Tuning an antibody Fv against a DUF2442 domain protein

The target, a DUF2442 domain-containing protein from Thiodictyon: MTGSVKGKAVHFDDRFLHVELEDGRIISTPMLWYTDLQSATMRELKNCVFICHGTGIEWPDLDYHLSIESMLAFHSERQAA

The starting antibody Fv: VH: QVQLKQSDAELVKPGASVKISCKASGYTGDQDLDHWVKQKPEQGLDWIGYILPETGKTKYNEKFKDKVTLTADKSSSTASMHLNSLTSEDSAVYFCKRDEQNGEYWGQGTTLTVSS VL: DILMTQSHKFMSTSVGDRVSITCKASQDLSGLLAWYQQKPGRSPKVLIYSIYNRDTGVPDRFTGSGSGTDFTLTISNVQSEDLTDYFCQQFFSSPYTFGVGTKLELK

A model of the two together, with the target as the first chain:
Amino acid sequence: MTGSVKGKAVHFDDRFLHVELEDGRIISTPMLWYTDLQSATMRELKNCVFICHGTGIEWPDLDYHLSIESMLAFHSERQAA
Amino acid sequence: QVQLKQSDAELVKPGASVKISCKASGYTGDQDLDHWVKQKPEQGLDWIGYILPETGKTKYNEKFKDKVTLTADKSSSTASMHLNSLTSEDSAVYFCKRDEQNGEYWGQGTTLTVSS
Amino acid sequence: DILMTQSHKFMSTSVGDRVSITCKASQDLSGLLAWYQQKPGRSPKVLIYSIYNRDTGVPDRFTGSGSGTDFTLTISNVQSEDLTDYFCQQFFSSPYTFGVGTKLELK
């Protein structure tokens, strides 16, 4: 991992979670990877905020937290799958 | 660069209410969170909750849910914490803190003393 | 609530030394952990966020490490201004709890 992994915006659709980074990259991971997000309403999913200096995402209605850097490490670890 | 200026120390009687304010100056983004923290010397730091100044959305530590109400006024760049039904257990230093992706900024603290 | 444990309330060191302050969480934090410094009579100041990222202006003698539930703040070449209090805070689950702190003192 090189450079800052700070989020700028969160987007999603029925297939992917997209996190736009401050440095211009976009990280996209399957929504299916996030069990706690699977049962959420669209309103609950849209209600999210950045925490920990932009390195984490919180969904307050779900009490769910995601490290943006873990999305990159998770992709790396999932290469073997 | 953000600076946070909190209102002055308060000495109040039990049962009263108080408002502690936190005025931000400098750049403010639309993803900023204003957190509030309570500090007592013997008990350390307690996270109270946050408010998103852009929308007014809040989240509270359940421990403080019935004690505290957080508000924000974007036009004046001021967040406020309202404490009700004060008791001696509420005597502490209260901090506001703005958490944003480029930094974390703390107010200077407001000492609240609840005494008969 | 996630319990944040700093096992040493006090630690003694000398200027120029290397010291490590530990923080243990009662559950995995997925890296959402920050370290704070607080001088007497002042507000806390963030040093490290997300385990190992220094905040702007924080000297490189401060480093963070750890994973899962075990985290360490290391101060190399301790300076006299570093002899103060250090706290960890987790951002993984509300409420966002703090450790009780470790006071770094002159040996």

The site is mostly strands and loops. At the outset, the target's Val49 to Thr55 stretch meets both antibody chains, with His53 held by heavy-chain Glu104 and light-chain Val46 and Tyr49. An acidic patch, target Glu58 and Asp63, pairs with heavy-chain Lys59, and Glu58 also hydrogen bonds to heavy-chain Tyr50 and light-chain Tyr96. Target Lys6, Glu22, His65 and Ser67 offer further polar surface. Residues are numbered sequentially along each chain, without an antibody numbering scheme. Every structure and change in binding here comes from computation, with nothing measured at the bench.

The first trial modifies the binder through heavy-chain Gln31Asn with light-chain Tyr49Ile and Tyr96Leu, and its predicted affinity falls. Neither residue at heavy-chain 31 holds the target, but both tyrosines do. Light-chain Ile49 packs on target Cys52 and His53, giving up Lys6 and Thr55. Light-chain Leu96 loses the hydrogen bonds to target Glu58 and His65 and only grazes the histidine. Putting short hydrocarbon side chains against this polar surface is the likely cost. The starting design remains the running best.

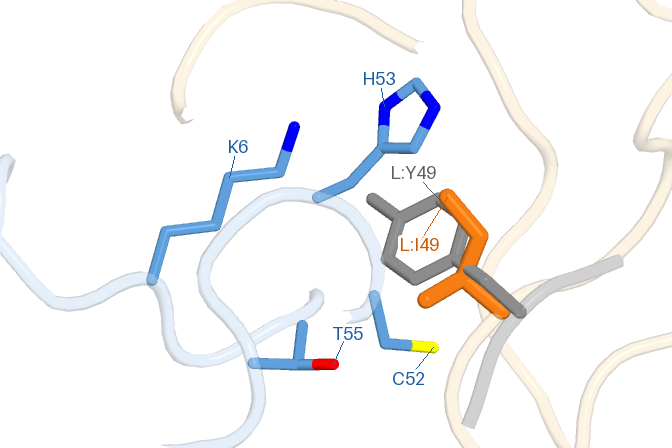
Light-chain Tyr49Ile, with the old side chain gray, the new one orange, and target Lys6, Cys52, His53 and Thr55 blue. Each close-up shows one of several predicted models, with close polar atoms joined by dashes; a bond that most other predictions lack is treated as absent in the text.

For light-chain Leu32Tyr and Ser94Asp, the takeaway is that predicted binding deteriorates sharply. Leu32 had packed on target Ser67, and Ser94 lay at the edge of target Asp63 and His65. The variant has no reliable pose, so its contacts cannot be read. The larger ring may crowd the interface, or the new carboxylate may repel target Asp63.

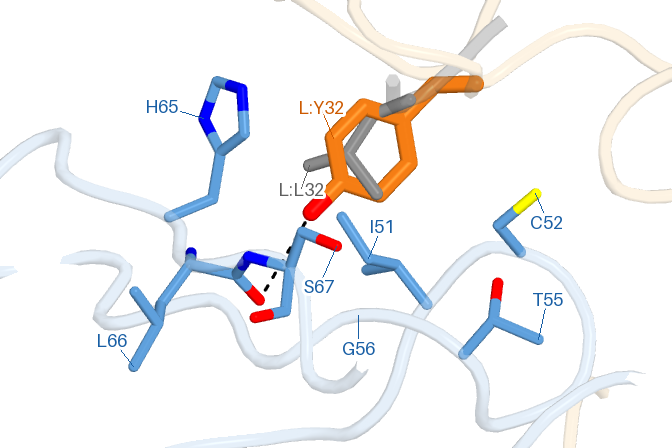
Light-chain Leu32Tyr near target Cys52, Gly56 and Ser67.

If heavy-chain Asp99Met and Asn102Ser go ahead, the running best is expected to be roughly matched as a binder. Asp99 only skims target Ile51 to His53, whereas the longer methionine packs on Ile51. Ser102 brushes target Lys6, where the asparagine had no lasting contact. A little extra packing apparently counts for little here, and neither swap is kept.

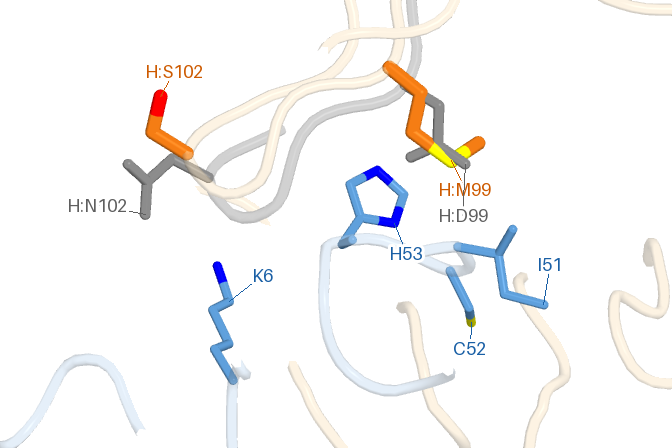
Heavy-chain Asp99Met and Asn102Ser with target Lys6, Ile51, Cys52 and His53.

For predicted binding, heavy-chain Asp99Glu together with Gln101Arg is beneficial. One methylene longer than aspartate, Glu99 packs on target Ile51 and hydrogen bonds to the backbone of Cys52 and His53, which methionine's side chain did not do. Arg101 turns the glutamine's hydrogen bond with target Glu22 into a salt bridge, packs on target Lys8, Phe50 and Gly54, and adds backbone hydrogen bonds at Lys6 and Gly7. Heavy-chain Gln31 also comes into contact with target Val49 and Phe50. Length combined with a polar tip seems to suit both CDR-H3 positions, though their shares cannot be separated. Both swaps enter the running best.

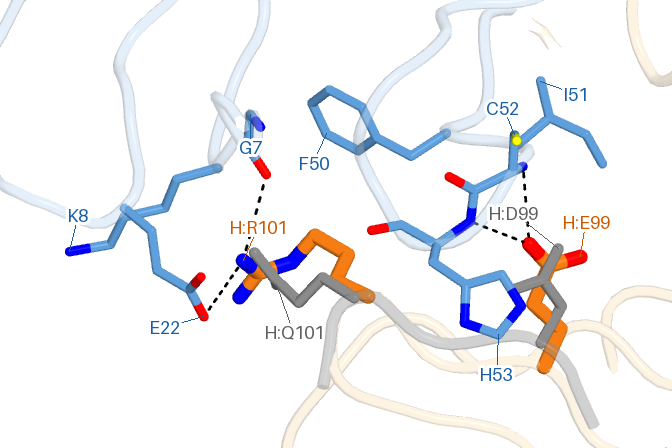
Heavy-chain Gln101Arg and Asp99Glu with target Lys8, Glu22, Phe50, Ile51 and Cys52.

Next to this running best, the variant with heavy-chain Tyr50Leu and light-chain Phe92Asn is predicted to bind worse. Light-chain 92 bonds to target His65 through its own backbone, and asparagine preserves that. Heavy-chain Leu50, however, loses both the hydrogen bond and the packing that tyrosine gave target Glu58. Leucine has no donor to offer a carboxylate, which makes it the likelier cause.

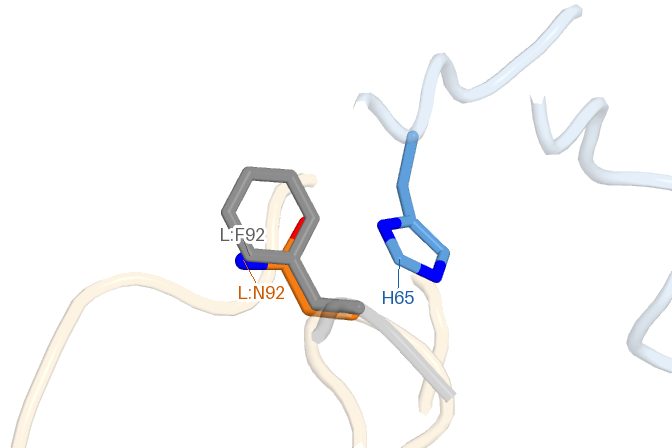
Light-chain Phe92Asn beside target His65.

With heavy-chain Gln31Leu and light-chain Ser50Lys, modelled affinity drops. Leu31 still packs on target Phe50 but loses Val49 and the glutamine's hydrogen bond to the Phe50 backbone. Lys50 trades the serine's hydrogen bond to target Thr55 for a salt bridge with target Glu69. Nearby, light-chain Val46 comes away from target His53. The new charge pair apparently does not repay these losses.

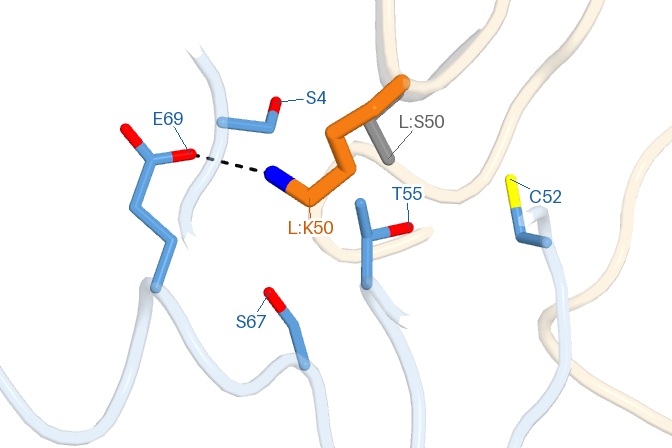
Light-chain Ser50Lys near target Thr55, Ser67 and Glu69.

The verdict on heavy-chain Gln31Val with light-chain Phe91Met is that computed binding weakens. Val31 no longer holds target Val49 or Phe50, while Met91 packs on target Ile51 and Cys52 just as the phenylalanine did. Some contacts appear elsewhere, but heavy-chain Lys59 loses its salt bridge to target Glu58, and light-chain Val46 again leaves target His53. A flexible methionine may support the interface less well than a rigid ring.

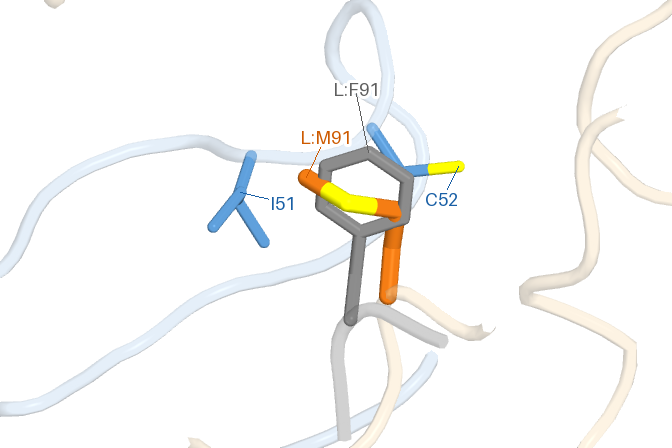
Light-chain Phe91Met against target Ile51 and Cys52.

Should heavy-chain Gln31Ile accompany light-chain Phe91Met instead, the running best is still predicted to be the better binder. Ile31 keeps the packing on target Phe50, without the hydrogen bond, and Met91 now packs only on target Cys52. The same Lys59 and Val46 contacts disappear. Suspicion falls on the shared methionine, although both trials also remove heavy-chain Gln31.

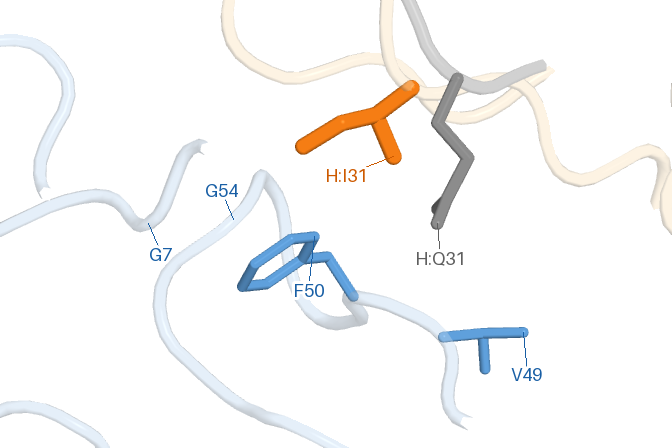
Heavy-chain Gln31Ile near target Val49 and Phe50.

Light-chain Ser50Pro with Phe91Trp is harmful to predicted binding. Tryptophan covers the same target residues as phenylalanine, Ile51 and Cys52, so its bulk wins no new partner. Proline packs on target Thr55 but cannot replace the serine's hydrogen bond. Light-chain Tyr49 also slips off Thr55, and Val46 off target His53, suggesting that the light chain sits less snugly on this stretch.

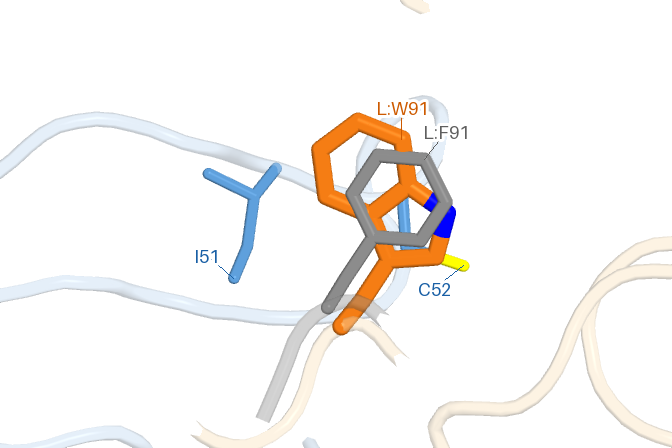
Light-chain Phe91Trp against target Ile51 and Cys52.

Compared with the running best, the variant carrying heavy-chain Gly103Pro and light-chain Leu33Ile and Tyr49Phe binds about equally well in the prediction. Pro103 loses only a glancing touch on target His53, and Ile33 stays as marginal to target Cys52 as leucine was. Phe49 gives up the hydrogen bond to target Lys6 but keeps the packing on Lys6, His53 and Thr55. Set beside the earlier isoleucine, this suggests that the ring matters more than its hydroxyl. These swaps are not carried forward.

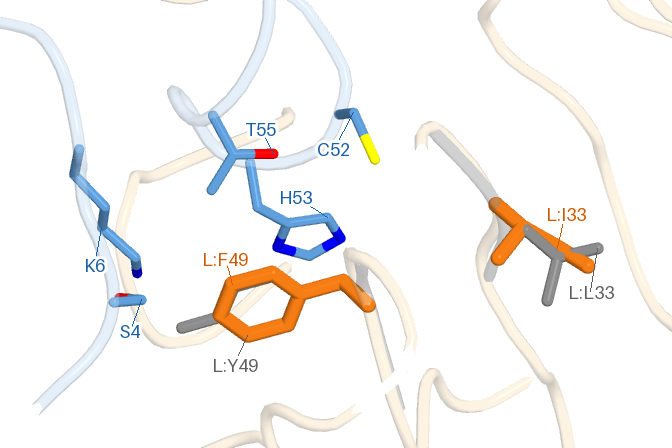
Light-chain Tyr49Phe and Leu33Ile with target Lys6, Cys52, His53 and Thr55.

When the light chain takes Ser30Thr, Leu32Pro and Phe92Trp, predicted affinity falls steeply. Thr30 packs on target Arg78 and loses the bond that the serine's backbone made to target Ser67. Leu32 had spanned target Cys52, Gly56 and Ser67, while proline reaches only Cys52. Trp92 keeps its backbone bond to target His65 and adds packing there. CDR-L1 therefore lets go of target Ser67, perhaps because proline reshapes the loop.

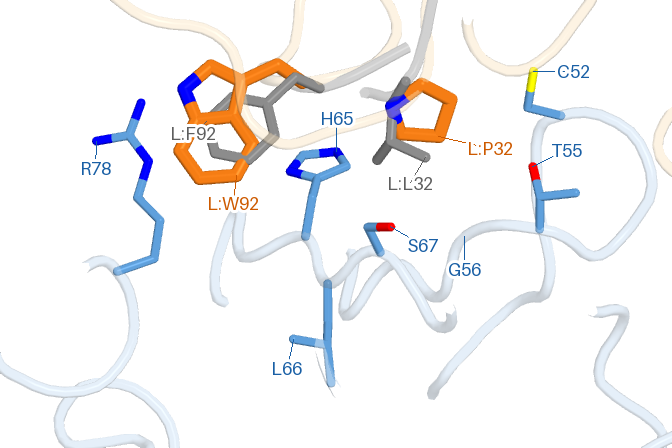
Light-chain Leu32Pro and Phe92Trp with target Cys52, Gly56, His65 and Ser67.

For heavy-chain Gln31Leu, Leu33Val and Glu104Ser, the upshot is a large decline in modelled binding. Leu31 again retains only target Phe50, and Val33 packs on target Val49 where leucine had skimmed Phe50 and Ile51. Ser104 still touches target His53 but loses the glutamate's hydrogen bond, and heavy-chain Arg101 loses target Gly7 and Phe50. Shortening residue 104 plausibly loosens CDR-H3, though the other swaps may contribute.

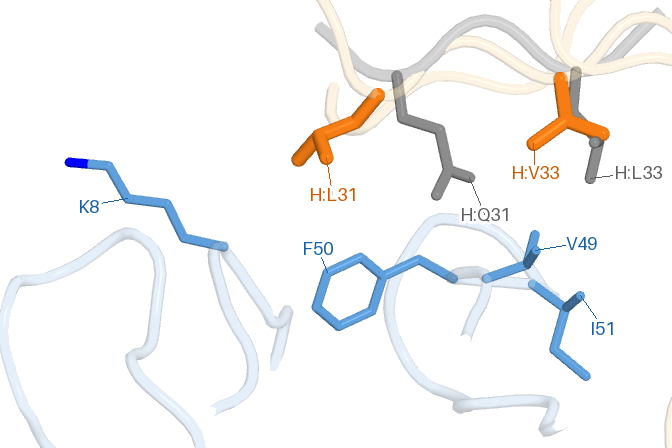
Heavy-chain Gln31Leu and Leu33Val near target Val49, Phe50 and Ile51.

If heavy-chain Arg101Asn and light-chain Asn53Asp are adopted, the running best is expected to remain the stronger binder. Asp53 extends the asparagine's contact with target Ser4, adding hydrogen bonds and reaching Gly3. Asn101 keeps the bonds to target Lys6 and Gly7, but the Glu22 salt bridge becomes a neutral hydrogen bond, and the packing on Lys8, Phe50 and Gly54 vanishes. Arginine's length and charge seem worth more than a closer hold on the target's N-terminal loop.

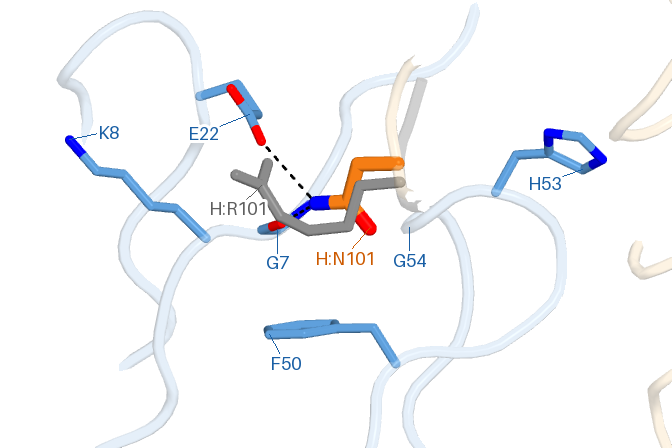
Heavy-chain Arg101Asn near target Lys8, Glu22, Phe50 and Gly54.

For computed binding, heavy-chain Asn102Pro and Glu104Asp with light-chain Ser50Glu are very harmful. Proline removes the hydrogen bonds that Asn102 makes to target Lys6 and Glu22 in the running best. Asp104, like the earlier serine, packs on target His53 without bonding to it, so reach appears to matter even when charge is preserved. Light-chain Glu50 hydrogen bonds to target Thr55 and Ser67 but brings its negative charge close to target Glu69. Each swap has a plausible cost.

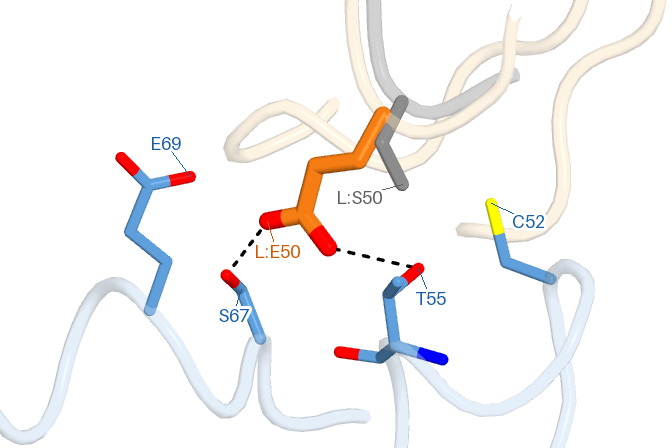
Light-chain Ser50Glu near target Thr55, Ser67 and Glu69.

Against the running best, the light-chain Leu33Phe and Ser50Leu variant is predicted to bind less well. Phe33 remains at the fringe of target Cys52, though its bulk could strain the antibody's own packing. Leu50 packs on target Thr55 and Glu69 but loses the hydrogen bond to Thr55. Since glutamate kept that bond and also featured in a decline, serine's small size may count along with its hydroxyl.

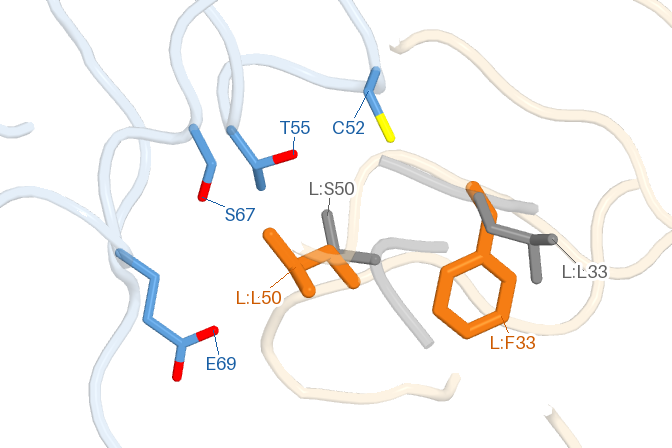
Light-chain Ser50Leu and Leu33Phe with target Cys52, Thr55 and Glu69.

Through heavy-chain Tyr50Gly and light-chain Ser50Glu, the binder's predicted affinity drops a long way. No dependable pose emerges, so the explanation rests on earlier structures. Glycine removes the side chain that bonded to and packed on target Glu58, while glutamate replaces the serine at target Thr55 and presumably brings back the repulsion with target Glu69.

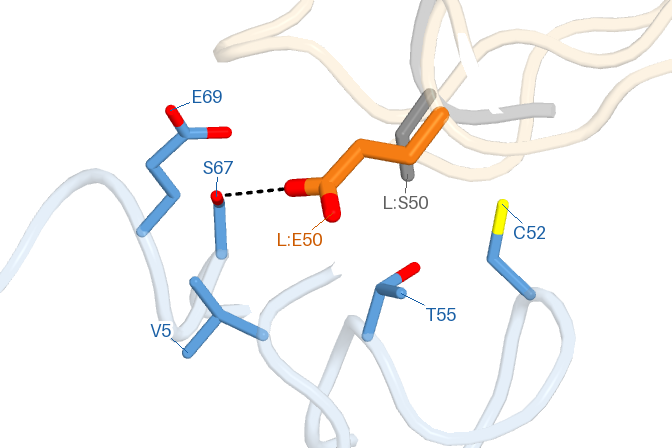
Light-chain Ser50Glu with target Cys52, Thr55, Ser67 and Glu69.

The takeaway for heavy-chain Tyr50His with light-chain Ser94Thr is that predicted binding improves. Unlike leucine, histidine preserves both the hydrogen bond and the packing on target Glu58. Thr94 hydrogen bonds to target Asp63, which serine barely reached, perhaps because the added methyl helps orient the hydroxyl. Heavy-chain Arg101 exchanges its backbone bond at target Lys6 for one at Gly54, and heavy-chain Lys59 loses its salt bridge to Glu58, so that bridge is evidently dispensable here. Both swaps join the running best.

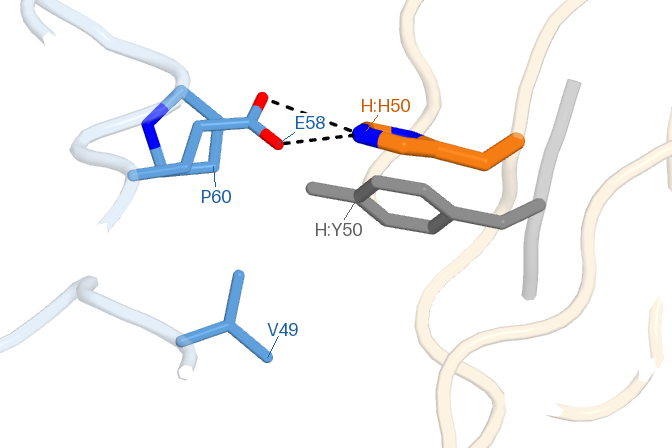
Heavy-chain Tyr50His near target Val49, Glu58 and Pro60.

If heavy-chain Gln31Val and His50Tyr go ahead with light-chain Tyr96Arg, the running best is expected to be outperformed. The restored Tyr50 engages target Glu58 as histidine did. Arg96 replaces the tyrosine's contacts with target Glu58 and His65 by a salt bridge to Glu58, giving that carboxylate a positive partner again, and this is the likeliest source of the gain. Val31 loses target Val49 and Phe50, and light-chain Tyr49 loses target Lys6, so those contacts are not essential. That also adds to the suspicion of light-chain Met91 in the earlier Val31 trial. All three swaps are kept.

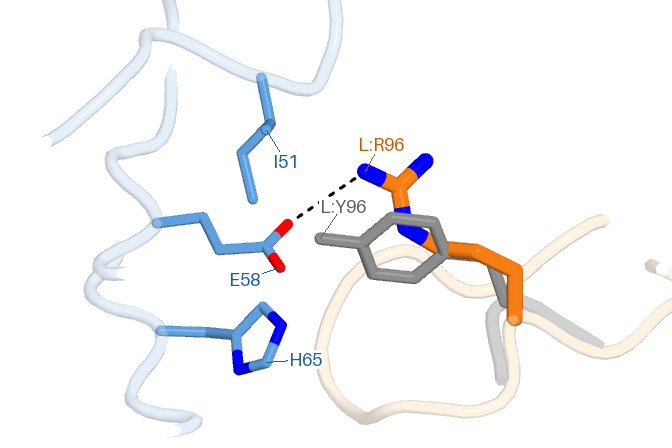
Light-chain Tyr96Arg near target Ile51, Glu58 and His65.

This variant is the overall best, with a confidently modelled interface and far better predicted binding than the start. It carries heavy-chain Gln31Val, Asp99Glu and Gln101Arg and light-chain Ser94Thr and Tyr96Arg.

Its sequence: VH: QVQLKQSDAELVKPGASVKISCKASGYTGDVDLDHWVKQKPEQGLDWIGYILPETGKTKYNEKFKDKVTLTADKSSSTASMHLNSLTSEDSAVYFCKREERNGEYWGQGTTLTVSS VL: DILMTQSHKFMSTSVGDRVSITCKASQDLSGLLAWYQQKPGRSPKVLIYSIYNRDTGVPDRFTGSGSGTDFTLTISNVQSEDLTDYFCQQFFSTPRTFGVGTKLELK

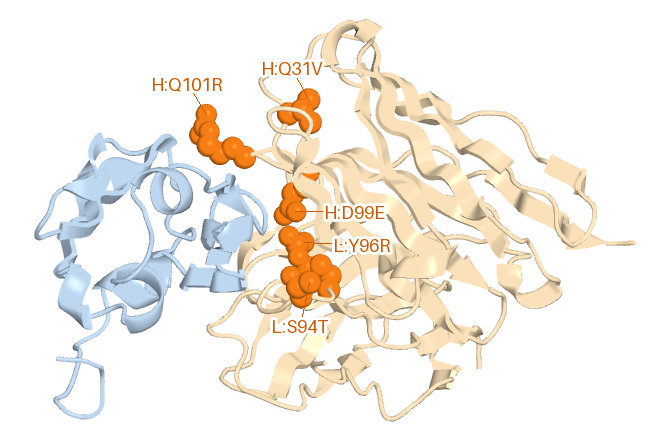
The final complex, with the target pale blue, the binder pale orange and the side chains that differ from the start as orange spheres.

The predictions favor a binder that answers this target's carboxylates with donors and positive charge. That means a long, basic heavy-chain Arg101 for target Glu22, and light-chain Arg96 plus a hydrogen-bonding ring at heavy-chain 50, tyrosine or histidine, for target Glu58. Light-chain Thr94 and heavy-chain Lys59 serve target Asp63. Along target Ile51 to Thr55, they favor glutamates at heavy-chain 99 and 104, long enough to reach the backbone and His53, with an aromatic ring at light-chain 49, phenylalanine at 91, leucine at 32 and a small serine at 50. Heavy-chain 31 need not touch the target at all.

Because the swaps came in groups, the cautions are inferences too. The predictions discourage shortening heavy-chain 101 or 104, facing target Glu58 with leucine or glycine, enlarging light-chain 50, putting proline or tyrosine at light-chain 32, and placing acidic side chains beside target Asp63 or Glu69.